Interviewer: The target is a two-component response regulator from Enterobacteriaceae, possibly just one domain of it: MKKFSSPSPVIRIGHFELNEPAAQISWFDTPLTLTRYEFLLLKTLLKSPGRVWSRQQLMDSVWEDAQDTYDRTIDTHIKTLRAKLRAINPDLSPINTHRGMGYSLRGL

The starting nanobody, numbered sequentially along its chain, is: QVQLQESGGGSVQAGGSLRLSCVASGSISSINSMDWYRQAPGKQRELVAGITTVGYTFYGDFVKGRFTISRDNAKNTVYLQMDSLKPEDTAVYYCAANRRIGRDENILYWGHGTQVTVSS

Co-folded model of the target and the binder:
């Protein structure tokens, strides 16, 4: 029985499901195996679908005190996230690169 | 290949309202979202609001419920309703379109901007 009065903090964006208290994200009903940084990064994107985040904005959101983190660290995590998503559904590419701007999550 | 035309800017007293419009034309079938940004003199361009083609909306933190973005898909037009305007909202407002150009790559097209001036 699915109850609307449930205090579930689950956020659903397209085929994503974010369960923040459980630190779990599912894609097409498949739980993703994410590192801590991959989880925090994907969570940030999921909370504002369509929003373009600069690399610096993503670093600030994910690494509160990491002012010396290089942009390629975000790029590396985006690459591994994309690979994990493709392994589940190779037909969709929900993380967008915006040339010269950064990244967003496409609200599919 | 995407052309964006803003309108609706102008001068208004503090507490007043303005409605900005942005019409997209050209290669618009692959646009994923349309956004508003603003830039005041000496400051970096910052996100105001955006809306995706499926209806998700997002706002910059400073908006605090004062602005509302909406879209008319038939007219390829987005609107920014700006209420409770403050002098701090004085800026050039730019329409932007996120167009898909590859499997996971977008490019951002910019309009020319429209001036909004809020006087006390």
């Amino acid at each position: 029985m699915k109850k609307f009065s449930s205090p579930s903090p689950v956020i659903r964006i397209g085929h994503f499901e974010l369960n923040e208290p459980a630190a779990q994200i599912s894609w097409f009903d498949t739980p993703l195996t994410l590192t801590r940084y991959e989880f925090l990064l994907l969570k940030t994107l999921l909370k504002s679908p369509g929003r373009v985040w600069s690399r610096q904005q993503l670093m600030d959101s994910v690494w509160e005190d990491a002012q010396d983190t290089y942009d390629r660290t975000i790029d590396t995590h985006i690459k591994t996230l994309r690979a994990k998503l493709r392994a589940i559904n190779p037909d969709l590419s929900p993380i967008n690169t915006h040339r010269g701007m950064g990244y967003s999550l496409r609200g599919l | 290949q995407v052309q964006l035309q803003e309108s609706g800017g102008g001068s208004v007293q503090a507490g007043g309202s303005l409605r900005l419009s942005c019409v997209a034309s050209g290669s618009i079938s692959s646009i994923n979202s349309m956004d508003w940004y603003r830039q005041a003199p000496g400051k970096q361009r910052e996100l105001v609001a955006g809306i995706t083609t499926v209806g998700y909306t997002f706002y910059g933190d400073f908006v605090k419920g004062r602005f509302t973005i909406s879209r008319d898909n038939a007219k390829n037009t987005v609107y920014l309703q700006m209420d409770s305007l403050k002098p701090e909202d004085t800026a050039v407002y730019y329409c932007a379109a996120n167009r898909r150009i590859g499997r996971d790559e977008n490019i951002l097209y910019w309009g020319h901007g429209t001036q909004v001036t809020v006087s006390s």

All structures here are computer models, and the effects on binding are predicted from them rather than measured.

Take p.Arg103Leu + p.Asn106Gln, in the binder's CDR3. Arg103 hydrogen-bonds to the target's Ser93 and Pro90 backbone. Asn106 rests against target Asn96 and His98 and pairs backbones with Thr97 and Arg99. What would you expect this to do to binding?

Designer: Probably weaken it greatly, and no reliable pose emerges. Leucine cannot make arginine's side-chain hydrogen bonds, and the longer glutamine may disturb the backbone pairing. Either could be responsible.

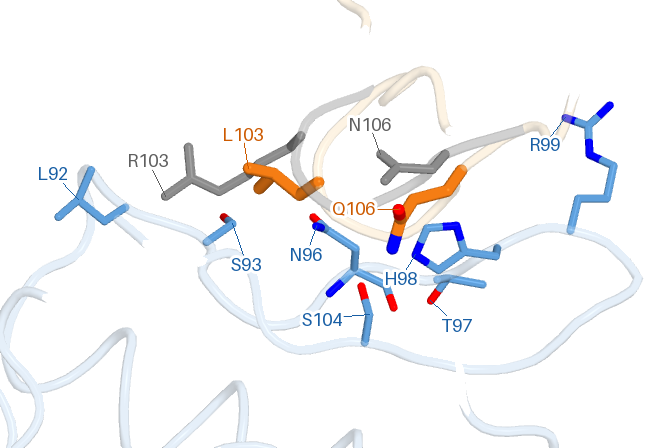
The p.Arg103Leu + p.Asn106Gln changes overlaid on the earlier pose, with old side chains gray, new ones orange and target residues, including Ser93, Asn96 and His98, blue. The close-ups each come from a single predicted structure, whose polar contacts are dashed; the text follows the consensus of the predictions, so the two can differ.

Interviewer: Binder Phe58, in CDR2, lies against target Gly50 and Arg51. Binder Asp104, in CDR3, meets target Arg82 through packing, a salt bridge and a backbone hydrogen bond, and pairs backbones with Thr97. Is p.Phe58Tyr + p.Asp104Ile predicted to bind more strongly or weakly?

Designer: Much more weakly, with its placement uncertain. Isoleucine cannot form the salt bridge, though tyrosine's added hydroxyl may also matter.

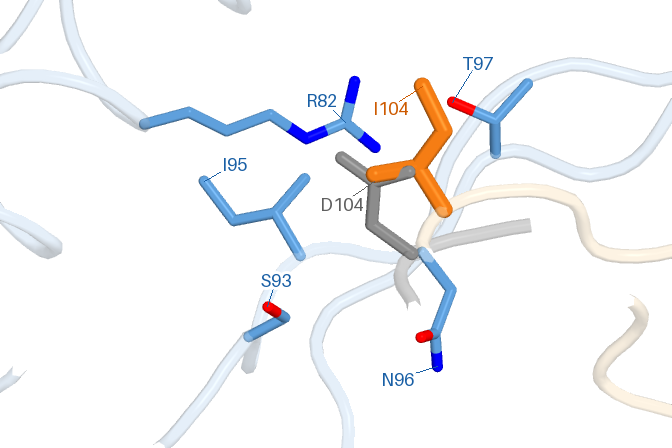
The p.Asp104Ile change overlaid on the earlier pose, near target Arg82 and Thr97.

Interviewer: In CDR3, Asn98 touches and hydrogen-bonds to target His98, while Leu108 contacts target Met101. Is the interaction likely to be reinforced by p.Asn98Val + p.Leu108Ala?

Designer: No, likely badly undermined, and the model finds no convincing fit. Valine lacks the polar amide and alanine offers less hydrophobic surface, but their effects can't be separated.

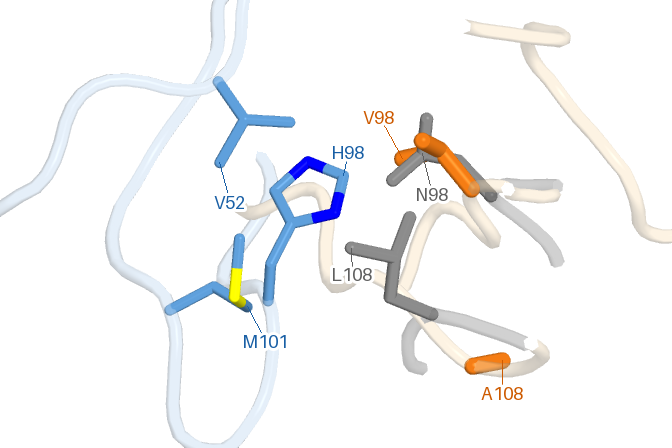
The p.Asn98Val + p.Leu108Ala changes overlaid on the earlier pose, near target Val52, His98 and Met101.

Interviewer: What would you expect from p.Asp104Ile alone, replacing the partner of target Arg82?

Designer: Probably weaker binding, again without a dependable pose. This isolates the position and suggests that the arginine, on a target helix, favors a negative partner over a hydrocarbon.

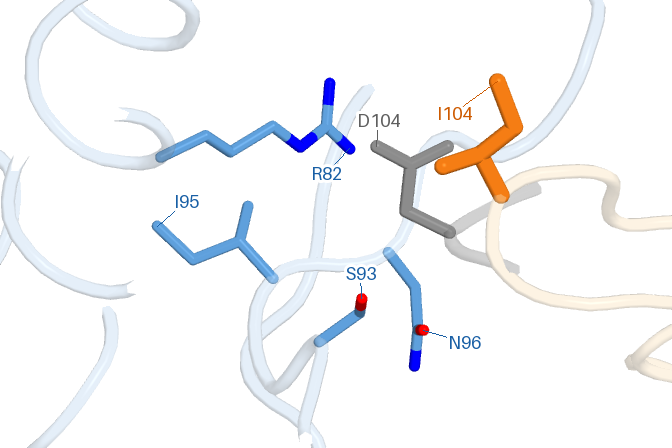
The p.Asp104Ile change overlaid on the earlier pose, near target Arg82, Ser93 and Ile95.

Interviewer: Tyr56, in CDR2, sits against target Ile13, Pro49 and Gly107 and hydrogen-bonds to the Gly14 backbone. Is p.Tyr56Ser a stronger or weaker binder in the predictions?

Designer: Weaker, and it cannot be placed with confidence. Serine keeps a hydroxyl but presumably lacks the reach and bulk to cover that largely nonpolar patch.

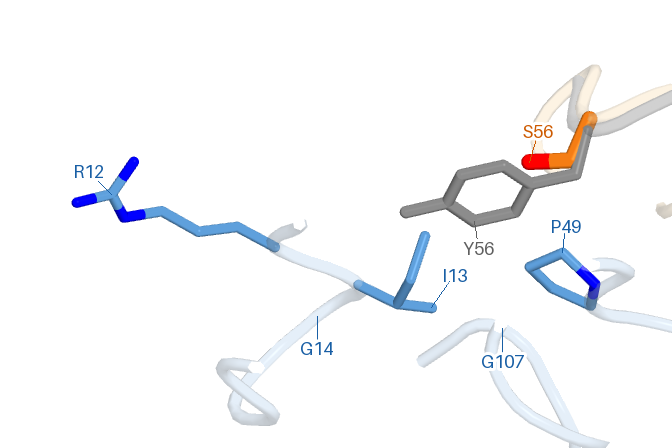
The p.Tyr56Ser change overlaid on the earlier pose, near target Ile13, Gly14, Pro49 and Gly107.

Interviewer: Binder Phe58 rests on target Gly50 and Arg51, and CDR3's Ile101 only grazes target Arg99. Is p.Phe58Tyr + p.Ile101Leu likely to reinforce the interaction?

Designer: No, likely to undermine it, leaving the pose unresolved. The contacts don't explain why such conservative changes hurt. Tyrosine at 58 appears in both this and an earlier weaker design, but never alone.

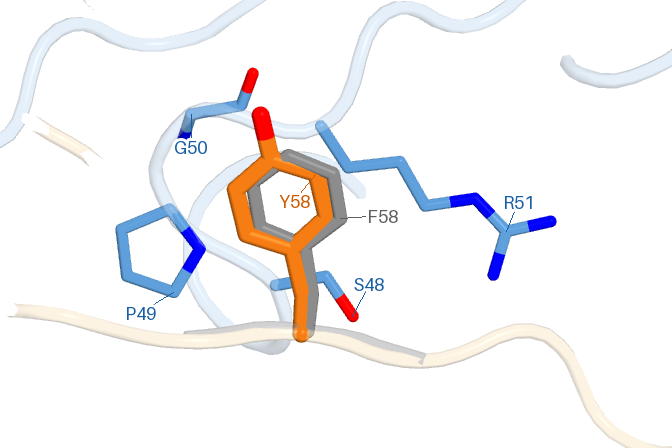
The p.Phe58Tyr change overlaid on the earlier pose, near target Pro49, Gly50 and Arg51.

Interviewer: What would you expect p.Phe58Gln to do, taking the ring away from target Gly50 and Arg51?

Designer: Probably little to binding strength. The nanobody docks differently, however, with Gln58 against target Arg106, Gly107 and Leu108 and hydrogen-bonded to the Gly107 backbone. Those contacts may compensate. The starting sequence remains the working design.

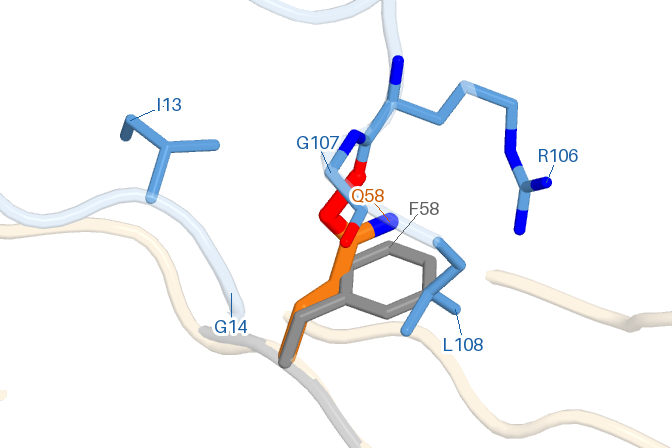
The p.Phe58Gln change near target Arg106, Gly107 and Leu108, with the old binder overlaid on the variant's pose.

Interviewer: In CDR3, Arg100 lies near the target's similarly charged Arg106, and Ile107 has no lasting contact. Is p.Arg100Trp + p.Ile107Thr predicted to be stronger or weaker?

Designer: Weaker, with no trustworthy pose. The charge repulsion should be gone, so perhaps tryptophan is too bulky, or Ile107 helps shape the loop.

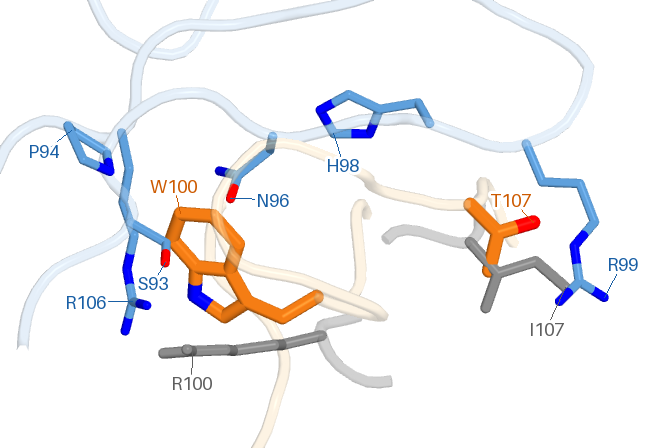
The p.Arg100Trp + p.Ile107Thr changes overlaid on the earlier pose, near target Asn96, Arg99 and Arg106.

Interviewer: Binder Asp104 bridges to target Arg82, and binder Leu108 touches target Met101. Is the interaction likely to be reinforced by p.Asp104Glu + p.Leu108Ala?

Designer: No, likely severely undermined, and no clear pose appears. Glutamate keeps the charge, so suspicion falls on the packing lost with alanine, although glutamate's extra length could contribute.

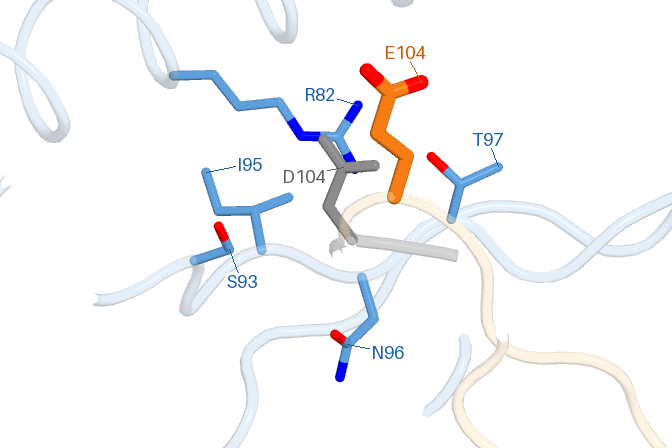
The p.Asp104Glu change overlaid on the earlier pose, near target Arg82, Ser93 and Thr97.

Interviewer: What would you expect from p.Arg100Gln, at the binder's positive charge beside target Arg106?

Designer: Probably stronger binding. Gln100 hydrogen-bonds to Arg106, so a likely repulsion gives way to an attraction from a neutral amide. This becomes the working design.

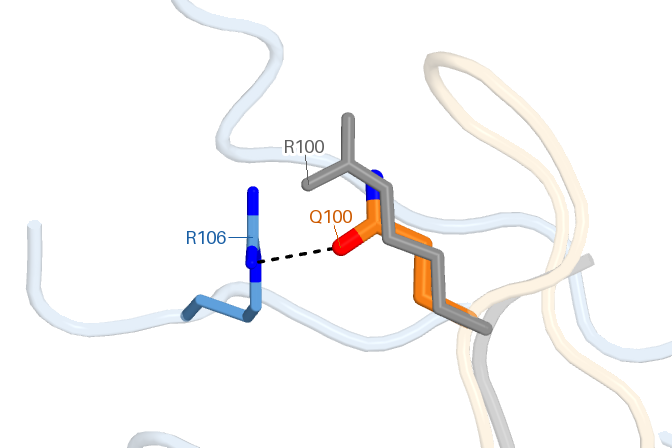
The p.Arg100Gln change beside target Arg106.

Interviewer: In that design, binder Phe58 lies along target Pro49, Gly50 and Arg51. Is p.Phe58Pro expected to be stronger or weaker?

Designer: Far weaker, with no credible placement. Besides removing the aromatic ring, proline restricts the backbone and lacks its amide hydrogen, which may distort this part of the nanobody.

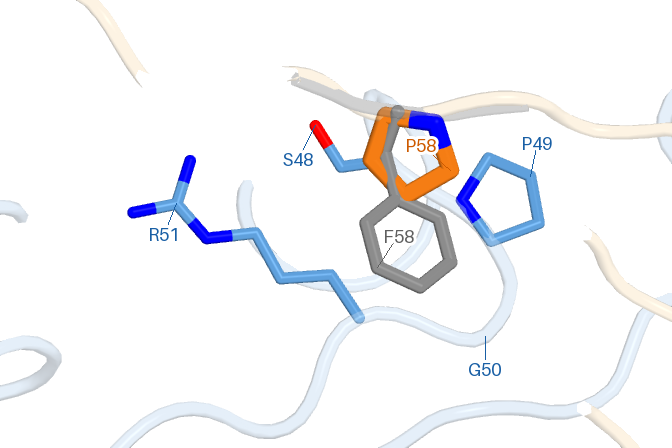
The p.Phe58Pro change overlaid on the earlier pose, near target Pro49, Gly50 and Arg51.

Interviewer: Binder Asn98 hydrogen-bonds to and rests on target His98, and binder Leu108 meets target Met101. Is p.Asn98Gln + p.Leu108Phe likely to reinforce the interaction?

Designer: Yes, likely by a large margin. Gln98 stays against His98 and now hydrogen-bonds to the target's Gly50 backbone. Phe108 spreads over target Val52, His98 and Met101, and binder Gln100 gains a hydrogen bond to target Asn96. A longer amide and a broader hydrophobic face plausibly fill the site better, though neither can take sole credit. Both join Gln100 in the working design.

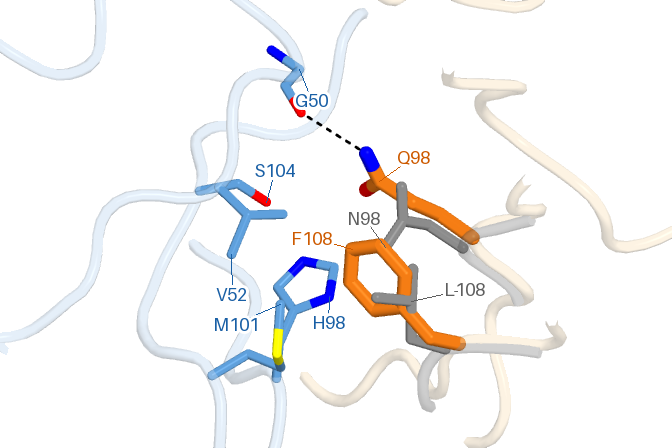
The p.Asn98Gln + p.Leu108Phe changes beside target Gly50, Val52, His98 and Met101.

Interviewer: In CDR2, Tyr56 covers target Ile13, Pro49 and Gly107, and Phe58 covers Gly50 and Arg51. What would you expect from p.Tyr56Leu + p.Phe58Thr?

Designer: Probably much weaker binding. The nanobody shifts, with Leu56 just brushing target Leu108, while Thr58 contacts that leucine and hydrogen-bonds to the target's Gly14 backbone. These apparently make a poor substitute for the rings.

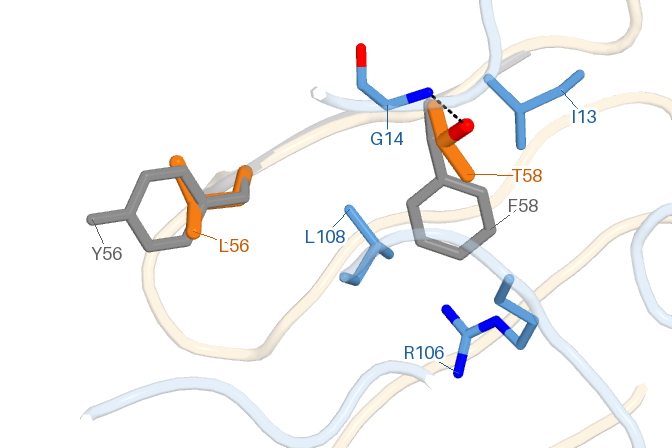
The p.Tyr56Leu + p.Phe58Thr changes near target Ile13, Gly14 and Leu108, with the old binder overlaid on the variant's pose.

Interviewer: Is p.Tyr56Thr, at that same Ile13, Pro49 and Gly107 patch, predicted to be stronger or weaker than the working design?

Designer: Weaker. Thr56 scarcely reaches target Pro49 and Gly107, and binder Gln100 loses its hydrogen bond to target Asn96. Threonine seems too small to fill the space.

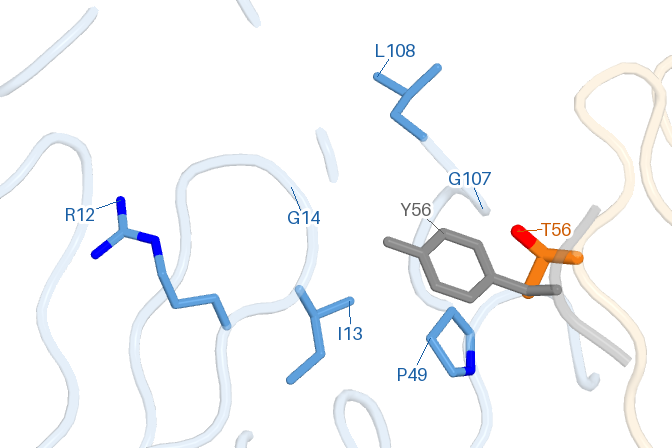
The p.Tyr56Thr change near target Ile13, Pro49 and Gly107.

Interviewer: Is the interaction likely to be reinforced by p.Tyr56Gly, which removes the side chain from that patch?

Designer: No, likely greatly undermined. Gly56 keeps no consistent contact, and Gln100's bond to target Asn96 disappears again. The tyrosine may both supply packing and steady the wider interface.

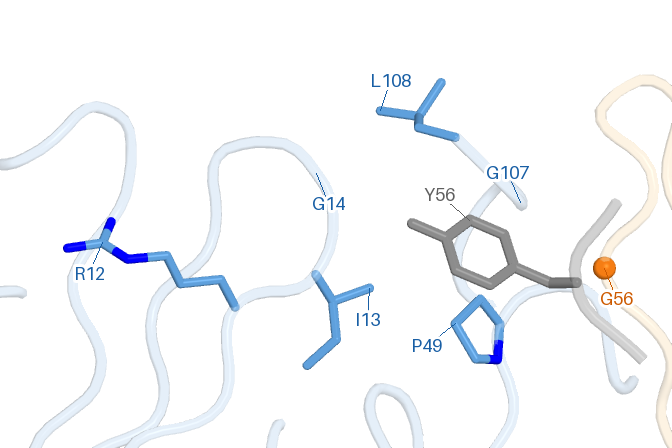
The p.Tyr56Gly change near target Ile13, Pro49 and Gly107.

Interviewer: Binder Arg103 hydrogen-bonds to the target's Pro90 backbone. What would you expect p.Arg103His to do?

Designer: Probably weaken binding considerably. The pose changes, and His103 lies against target Arg86 instead. Histidine is shorter and mostly uncharged, so it may be unable to hold the backbone carbonyl as arginine does.

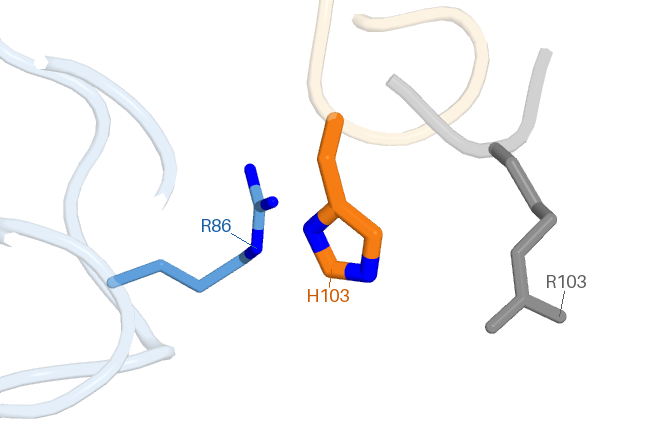
The p.Arg103His change near target Arg86, with the old binder overlaid on the variant's pose.

Interviewer: Binder Asp104 still packs and forms a salt bridge with target Arg82, and pairs backbones with Thr97. Is p.Asp104Glu alone predicted to be stronger or weaker?

Designer: Neither, about on par, so aspartate stays. Glu104 preserves those contacts and also touches target Ser93, to which binder Arg103 gains a hydrogen bond. Charge seems to matter more than length. That adds to the suspicion of p.Leu108Ala in the earlier pairing, although the background differs.

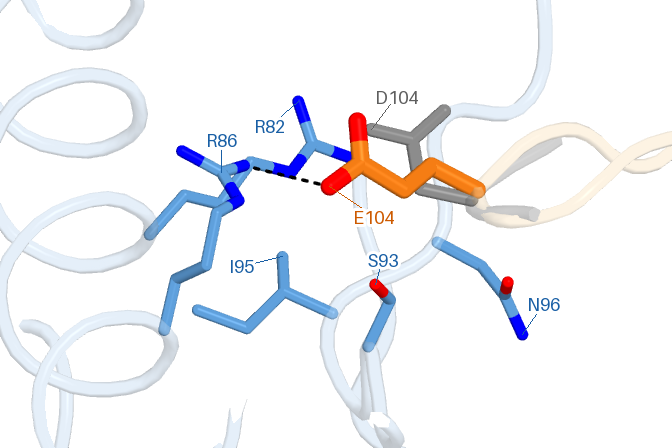
The p.Asp104Glu change beside target Arg82 and Ser93.

Interviewer: Is p.Phe58Gly, removing the ring that lies on target Gly50 and Arg51, likely to reinforce the interaction?

Designer: No, it likely leaves the strength about as is. The binder settles differently, with Gly58 only skimming target Gly14, Gly107 and Leu108, and these contacts don't explain the tie. As with glutamine, the ring may matter more for pose than strength. Phe58 stays.

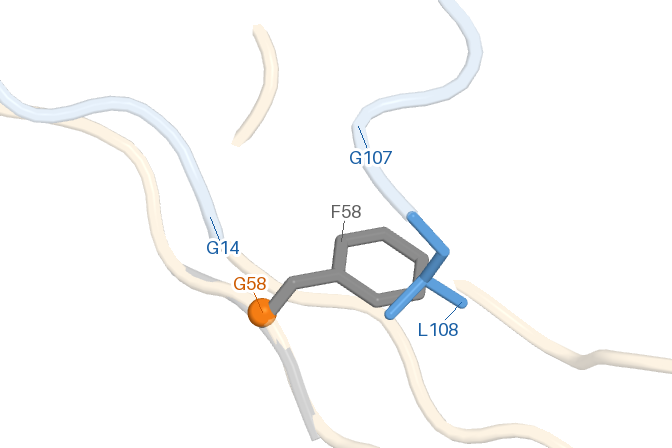
The p.Phe58Gly change near target Gly14, Gly107 and Leu108, with the old binder overlaid on the variant's pose.

Interviewer: Binder Gln98 hydrogen-bonds to the target's Gly50 backbone and rests on His98. What would you expect from p.Gln98Glu?

Designer: Probably far weaker binding. Glu98 forms a salt bridge with target Arg106, but in a different pose. Glutamate resembles glutamine in shape yet cannot ordinarily donate a hydrogen bond, which may cost it the Gly50 contact.

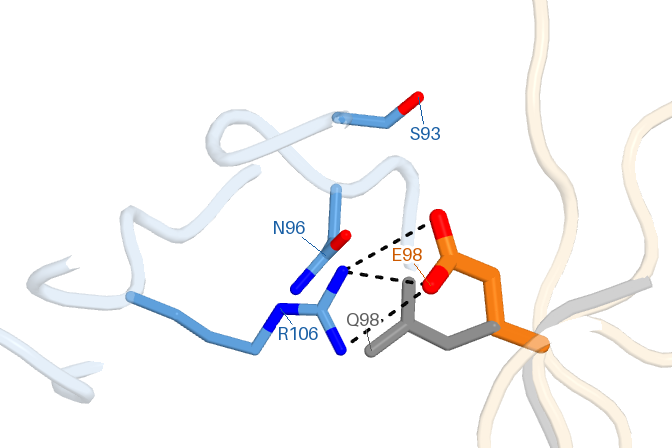
The p.Gln98Glu change near target Asn96 and Arg106, with the old binder overlaid on the variant's pose.

Interviewer: Which design comes out best overall?

Designer: The one carrying p.Asn98Gln + p.Arg100Gln + p.Leu108Phe. It is predicted to bind far better than the start, with moderate confidence in its modelled interface: QVQLQESGGGSVQAGGSLRLSCVASGSISSINSMDWYRQAPGKQRELVAGITTVGYTFYGDFVKGRFTISRDNAKNTVYLQMDSLKPEDTAVYYCAAQRQIGRDENIFYWGHGTQVTVSS

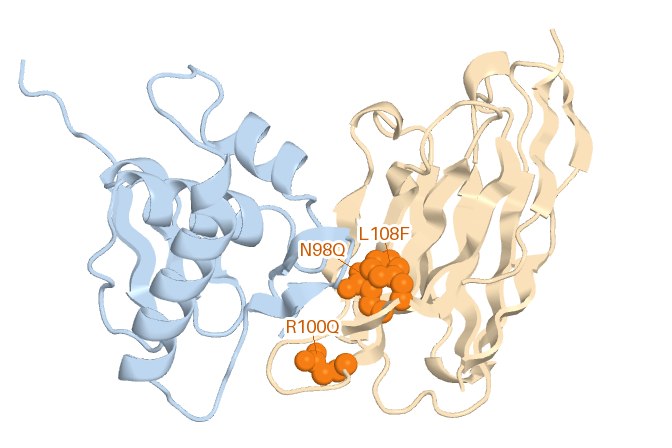
The whole final complex, with the target pale blue, the binder pale orange and the side chains that differ from the start as orange spheres.

Interviewer: What does this target want from a binder?

Designer: In CDR3, the predictions favor a neutral amide at 100, near target Asn96 and Arg106, and the combination of Gln98 and Phe108: a hydrogen-bond donor reaching the Gly50 backbone and a broad hydrophobic face over Val52, His98 and Met101. They favor arginine at 103 for the Pro90 backbone and either acidic residue at 104 for Arg82. Binder positions 104 and 106 also pair backbones with target Thr97, an arrangement worth preserving.

In CDR2, they favor tyrosine at 56, covering target Ile13, Pro49 and Gly107. Phe58 appears to help set the pose at Gly50 and Arg51, though glutamine and glycine give similar predicted strength in other poses.

They argue against small residues at binder position 56, proline at 58, glutamate at 98, a positive charge at 100, histidine at 103 and isoleucine at 104. Alanine at 108 also looks unfavorable, though it appears only alongside other changes.